Mutating a minibinder against the GINS protein PSF2

The target was the DNA replication complex GINS protein PSF2, from Protostomia.

Target sequence: MEAVEEEFLAEREHVQIIPNFSHDKLYLIAGDVGPFVAGIPCSVPLWLAVNLRQRGKCRLLPPAWMEAEALAAKKEEEMQTKVFTKMGSENYMAVAQLLLTTAPHDVPNAHLVRTLIKDIWDLRIAKLRSSVAEFIKQSGRHARLHHLTPMELHSVRPILPSALDQLLRLGAAASGAHNVSLNDSSMA

Starting binder, 67 residues: SNIHEDDLFLGDFRLRSGEIRTVLMRPRFVDGELWFFAADEPNGVSAETLARMWGALDVRFRPIDEL

This is the structural model for those sequences.
């Protein structure tokens, strides 16, 4: 459910399009879009942008944070710290996947962008797994999860209940001295 | 059916003032009948509800392809 909610929220993010049509504003409950002037960029929700692009009614303009140079800089920034850096969108993976699936030709250097997005994801997931392991090993130090996206948290969810259960058993064992193997079921 | 739930429509609501408000709509089948709902409302604000709120004289639906 949370992954579905994350995709729903990502589709509400706005993106710039260049329409090939002109039309007065269109009403949406969340707020009007347009007016549309052919050839002039305008901002619409991502779900609408995808729909219009699939029908050949616009071109998509990827957000600035998704440019190859911006992603390369973000990857470097993420490599240089043990904490998580602030991503250009809380839904960056879902947004990137939607744009690259819907209109790869509208994304400059789409192959490189795909690679950089995956590299950033892999770095952040590796950091998250290390932070959980360190938290368990050191009994009660705070994991620094600030700036993690809901989708990234969801991806490691299968190990969190087990890690929490092992932590509770370690708390009980502190009363009576006990060795617990935490990694056999959650790391395999 | 010729209409799929993934389709997107324009609903032109003609108001008493003469203004036309164009709303993005999605089709849904409810108890075997075709209904149109505001495209961005997951709990379903129907075209009938919007027409009542705005005092619309009528509404006309057309596929988004007409843009």
């Amino acid at each position: 459910m949370e992954a579905v909610e994350e995709e729903f929220l990502a589709e509400r993010e706005h993106v710039q399009i260049i329409p090939n049509f002109s039309h007065d504003k269109l009403y949406l409950i969340a707020g009007d879009v347009g007016p549309f002037v052919a050839g002039i960029p305008c901002s619409v929700p991502l779900w609408l942008a995808v729909n219009l692009r699939q029908r050949g009614k616009c071109r998509l303009l990827p957000p600035a944070w998704m440019e190859a140079e911006a992603l390369a800089a973000k990857k470097e920034e993420e490599m240089q710290t043990k904490v998580f850096t602030k991503m250009g969108s809380e839904n960056y993976m879902a947004v990137a996947q939607l744009l690259l699936t819907t209109a790869p030709h509208d994304v400059p250097n789409a192959h490189l962008v795909r690679t950089l997005i995956k590299d950033i994801w892999d770095l952040r997931i590796a950091k998250l797994r290390s932070s959980v392991a360190e938290f368990i090993k050191q009994s009660g130090r705070h994991a620094r999860l600030h700036h993690l996206t809901p989708m990234e948290l969801h991806s490691v969810r299968p190990i969190l209940p087990s890690a929490l259960d092992q932590l509770l058993r370690l708390g009980a064992a502190a009363s009576g001295a006990h060795n617990v193997s935490l990694n056999d079921s959650s790391m395999a | 059916s010729n209409i799929h739930e993934d389709d997107l429509f324009l609903g032109d609501f003609r108001l008493r003032s003469g203004e036309i408000r164009t709303v993005l709509m999605r089709p849904r089948f409810v108890d075997g009948e075709l209904w149109f709902f505001a495209a961005d409302e997951p709990n379903g604000v129907s075209a009938e509800t919007l027409a009542r709120m705005w005092g619309a004289l009528d509404v006309r639906f057309r596929p988004i392809d007409e843009l």

Nothing was measured in a laboratory: all structures and outcomes here are computed predictions.

The predicted effect of Asp7Ile/Glu41Thr/Leu67Ala was much weaker binding. The binder's terminal Leu67 had rested against target Phe21 and His23, its backbone hydrogen-bonded to Lys57, while loop residues Asp7 and Glu41 only grazed target Arg55 and Ile29, respectively. The mutant could not be placed reliably on the target. Shortening the leucine may have cost hydrophobic contact, but no mutation was tested alone.

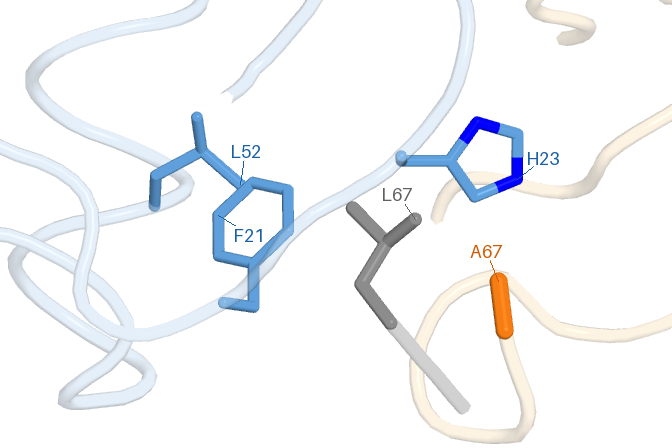
Leu67Ala near target Phe21, His23 and Leu52, with the old side chain gray, the new one orange and target residues blue. In every panel, a dashed line is a polar contact in that particular model; the text counts only contacts that most of the models share.

Model output for Arg26Tyr/Asp40Tyr/Leu50Tyr indicated severely impaired binding. Binder loop residue Asp40 had packed against target Leu28 and Ile29 and hydrogen-bonded to the backbone of Ile29 and Ala30. Tyrosine gave up those bonds and lay against target Arg12 and Trp47 instead. Binder Tyr50 met Ile29 more fully, but binder positions 8 and 26 lost touch with Trp47. The missing hydrogen bonds were one plausible cause among several.

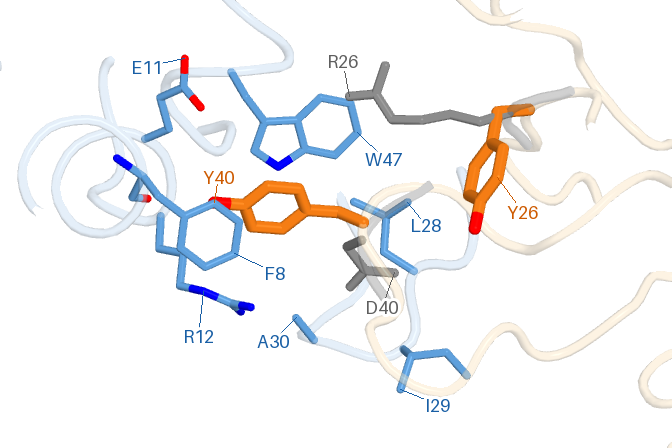
Asp40Tyr and Arg26Tyr with target residues including Arg12, Leu28, Ile29, Ala30 and Trp47.

Mutant Leu24Tyr, assessed against the target, showed a large predicted loss in affinity. Leu24, on the binder's second strand, had nestled among target Leu26, Leu28 and Leu48 while pairing backbone to backbone with Tyr27. With tyrosine, no trustworthy complex emerged. A larger ring with a polar hydroxyl probably fitted poorly among these leucines.

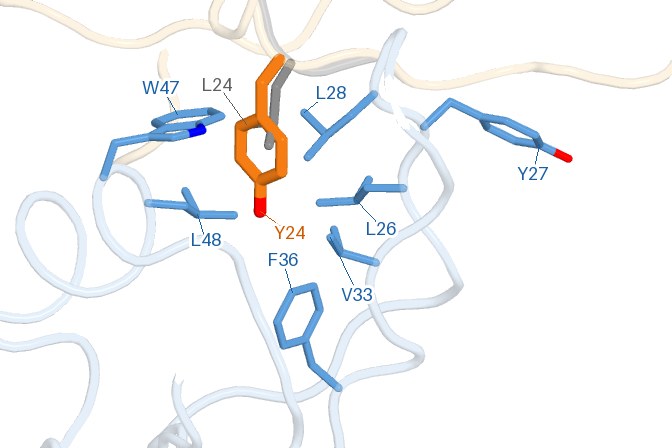
Leu24Tyr with target residues including Leu26, Tyr27, Leu28 and Leu48.

Asp40Gly, compared with the parent sequence, was predicted to reduce affinity. Glycine has no side chain to bond with the backbone of target Ile29 and Ala30, and it merely brushed Arg12 and Trp47. Binder Glu41 gained a salt bridge to target Arg12, which apparently did not make up for the aspartate.

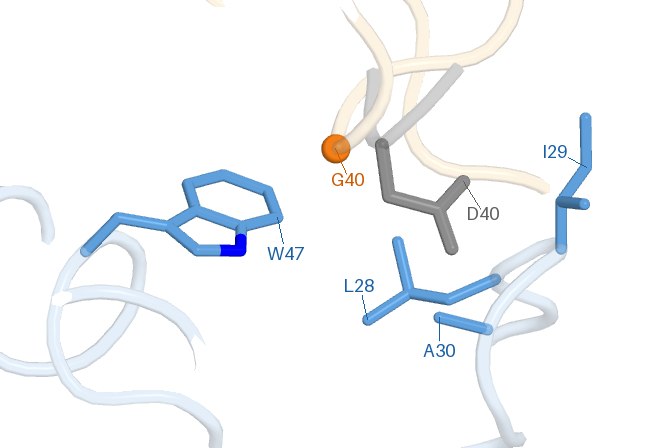
Asp40Gly with target Leu28, Ile29, Ala30 and Trp47.

After Leu10Trp/Arg26Gln/Glu41Lys, the binder's expected affinity fell far below that of the parent sequence. Leu10, on its first strand, had contacted target Leu26, whereas Arg26 and Glu41 had been marginal to the interface. The mutant's position on the target was too uncertain to interpret. Tryptophan's bulk or the charge changes could have been responsible.

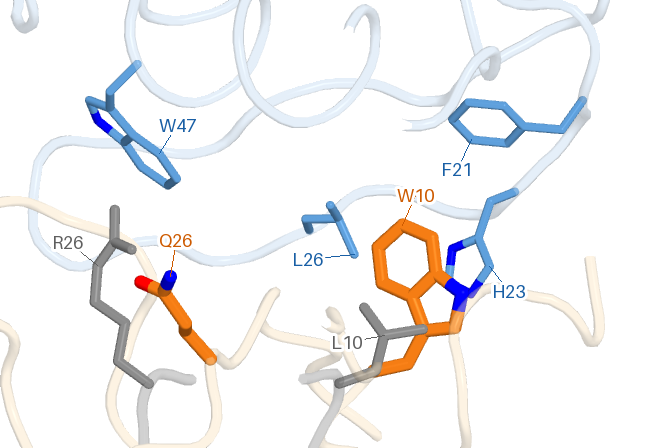
Leu10Trp and Arg26Gln with target Phe21, His23, Leu26 and Trp47.

In this binder, Leu10Phe sharply reduced predicted binding. The ring kept the contact with target Leu26 and reached His23, and the backbone of binder Asp6 gained a hydrogen bond to Asn51. However, binder Thr22 and Arg62 both lost target His23, and Ile64 lost Leu52. An aromatic residue here seemed to displace its neighbours, as tryptophan might also have done.

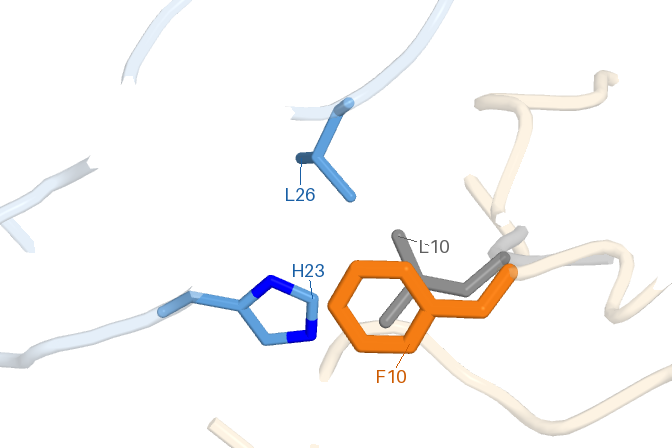
Leu10Phe with target His23 and Leu26.

For Asp40Val, the computed effect was far weaker binding. Valine packed against target Leu28, Ile29 and Ala30, but its side chain could not form hydrogen bonds. Binder Leu24 also traded target Leu26 for Trp47, which Ala39 no longer touched. All the replacements at position 40 lost the bonds to the target backbone, suggesting that hydrophobic contact was no substitute for them.

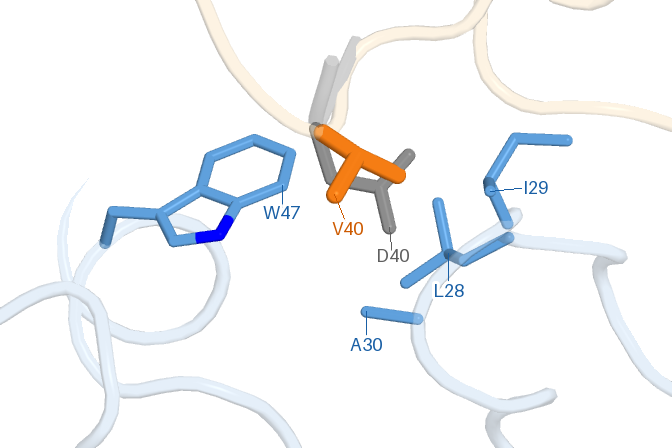
Asp40Val with target Leu28, Ile29, Ala30 and Trp47.

Model output for Glu41Ser pointed to improved binding. Old and new side chains alike only skimmed target Ile29, so the contacts did not explain the gain. A small, uncharged residue may have suited the loop that carries Asp40. This mutant replaced the starting binder as the parent sequence.

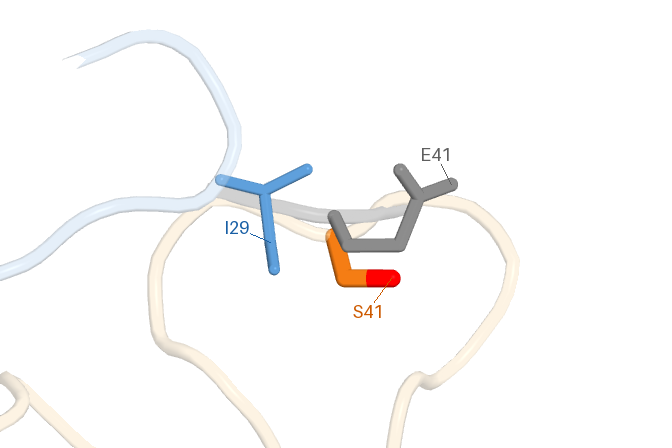
Glu41Ser with target Ile29.

Mutant Gly11Ala showed a loss in computed affinity. Neither residue at this first-strand position made lasting contact with the target, leaving the result unexplained by the interface. The added methyl group might have disturbed the binder's own fold.

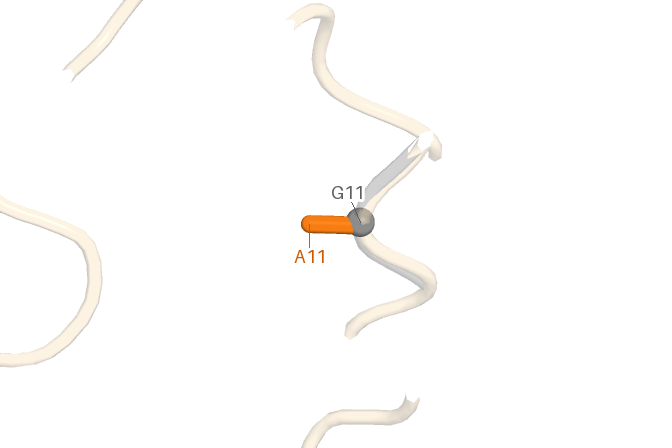
Gly11Ala, with no target residue close enough to draw.

Ala38Asp/Pro42Asp/Ile64Leu, compared with the parent sequence, was predicted to lower affinity greatly. Binder position 38, on the third strand, still met target Ile29, position 64 still met Leu52 and Arg55, and position 42 stayed off the interface. Binder Asp40, though, gained a salt bridge to Arg12 while losing Leu28 and its bond to the Ile29 backbone, and binder Val23 lost Tyr27. Extra negative charge near Asp40 may have rearranged its loop, although the mutations were not separated.

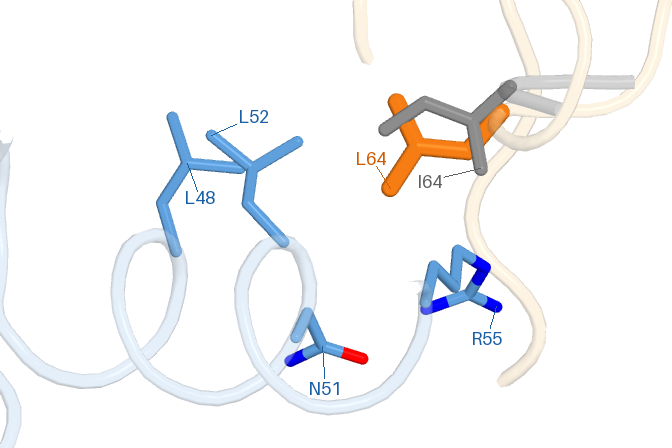
Ile64Leu with target Leu48, Asn51, Leu52 and Arg55.

After Phe29Arg/Glu48Asp/Leu50Tyr, the binder showed a predicted gain in affinity. Its positions 29, on the second strand, and 48, in the helix, had no persistent target contact before or after, and Tyr50 grazed target Ile29 just as leucine had. The contacts offered no explanation, and no single mutation could be credited. Leu50Tyr had also appeared alongside Asp40Tyr, so its effect could not be read from either combination. All three mutations joined Glu41Ser in the parent sequence.

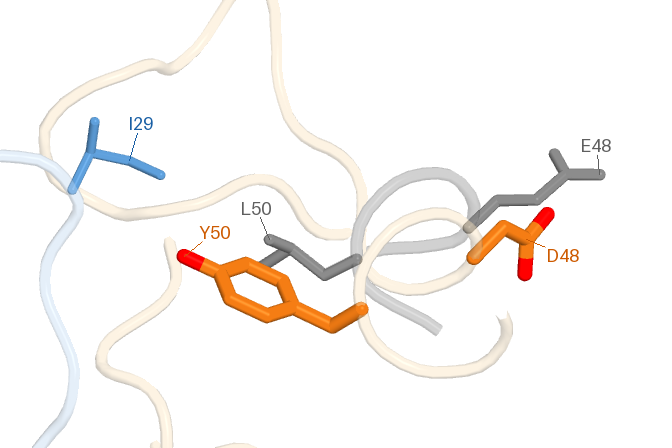
Leu50Tyr and Glu48Asp with target Ile29.

In this binder, Ala38Asp/Trp54Val/Ile64Phe greatly reduced modelled binding. Valine in the binder's helix lost the contact that Trp54 had made with target Tyr27. Phe64 kept target Leu52 but exchanged Arg55 for Leu26, while binder Thr22 and Arg62 lost His23. Asp38 again placed a charge against hydrophobic target Ile29, and Asp40 shifted its packing from Ile29 to Ala30. Any of the mutations could have contributed.

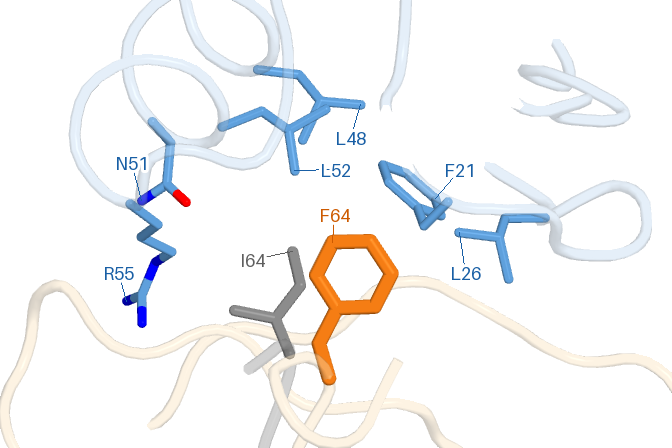
Ile64Phe with target residues including Leu26, Leu52 and Arg55.

The expected effect of Ile64Asp was that binding became much weaker. In the binder's final loop, isoleucine had lain against target Leu52 and Arg55. Aspartate gave up that packing for a salt bridge to Arg55, while neighbouring Asp65 lost its own bridge to the same arginine. The mutant thus appeared to sacrifice hydrophobic contact merely to relocate a charge pair.

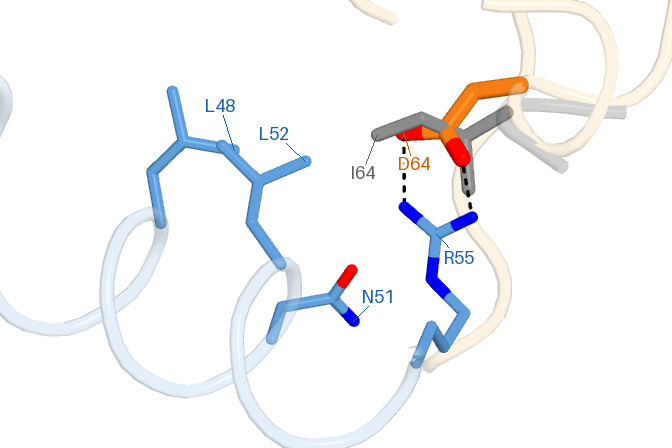
Ile64Asp with target Leu48, Asn51, Leu52 and Arg55.

Model output for Leu8Ala indicated strongly impaired binding. This binder loop leucine had covered target Trp47 and Asn51, whereas alanine made only glancing contact with Arg55. Binder Ile3 came to rest on Trp47, apparently without compensating. A methyl group was probably too small to cover this face of the target helix.

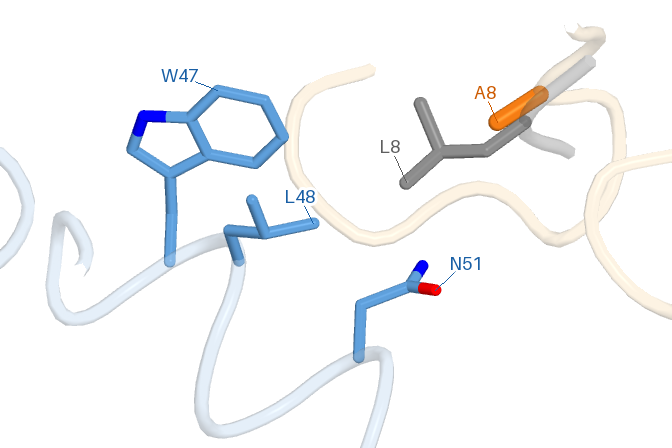
Leu8Ala with target Trp47, Leu48 and Asn51.

Mutant Ala51Leu showed essentially no change in predicted affinity. Neither side chain at this position in the binder's helix engaged the target consistently, so the extra bulk presumably had little to add or obstruct. The mutation was not kept.

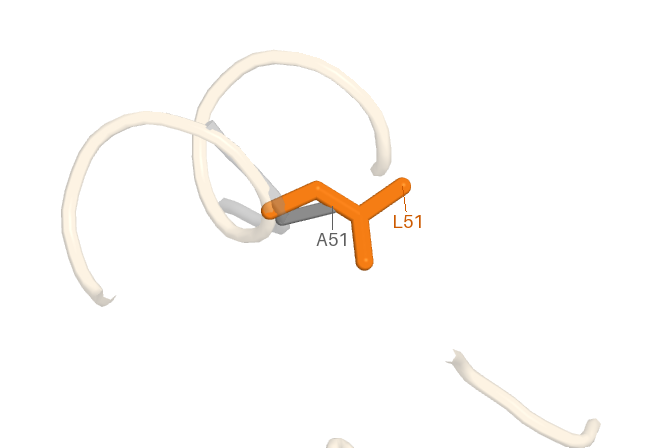
Ala51Leu, with no target residue near enough to show.

Val45Ile, compared with the parent sequence, was predicted to leave affinity about the same. Both residues at this binder loop position packed against target Ile29, and both are branched and hydrophobic, which probably made them interchangeable. Valine was retained.

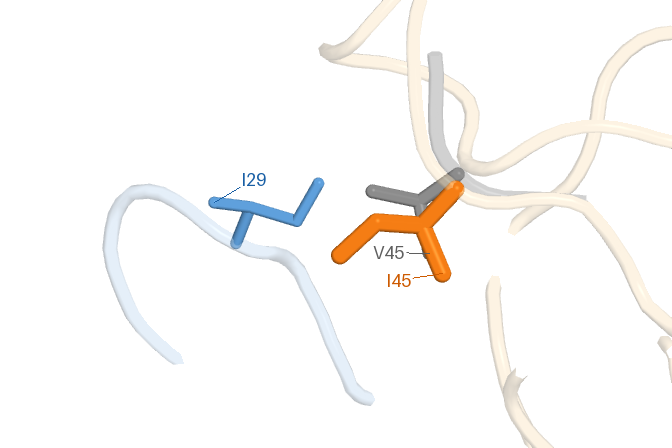
Val45Ile with target Ile29.

The best design overall was Phe29Arg/Glu41Ser/Glu48Asp/Leu50Tyr. It had a confidently modelled interface and was predicted to bind far better than the starting binder, although none of its mutations lay at a main contact.

Final sequence: SNIHEDDLFLGDFRLRSGEIRTVLMRPRRVDGELWFFAADSPNGVSADTYARMWGALDVRFRPIDEL

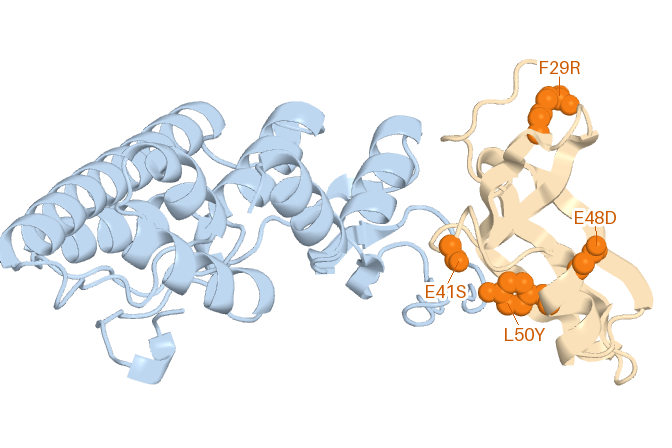
The whole final complex, with the target pale blue, the binder pale orange and side chains that differ from the start as orange spheres.

For this target, the predictions favored a binder strand paired through Thr22 and Leu24 with the backbone of target Tyr27, surrounded by aliphatic side chains of moderate size. These were Leu24 among target Leu26, Leu28 and Leu48, Leu10 against Leu26, Leu8 over Trp47 and Asn51, and Ile64 against Leu52 and Arg55. They also favored Asp40, whose side chain bonded to the backbone of target Ile29 and Ala30, and accepted valine or isoleucine at binder position 45.

Further contacts in the best design, not tested singly, joined binder Ala38 to target Ile29, Trp54 to Tyr27, Arg62 to His23, Leu67 to Phe21 and His23, and Asp7 and Asp65 to Arg55. The predictions argued against aromatic rings at binder positions 10 and 24, alanine at 8 or 11, aspartate at 64 and any of the tested replacements for Asp40. They favored keeping these residues intact and varying the periphery, as with serine at position 41.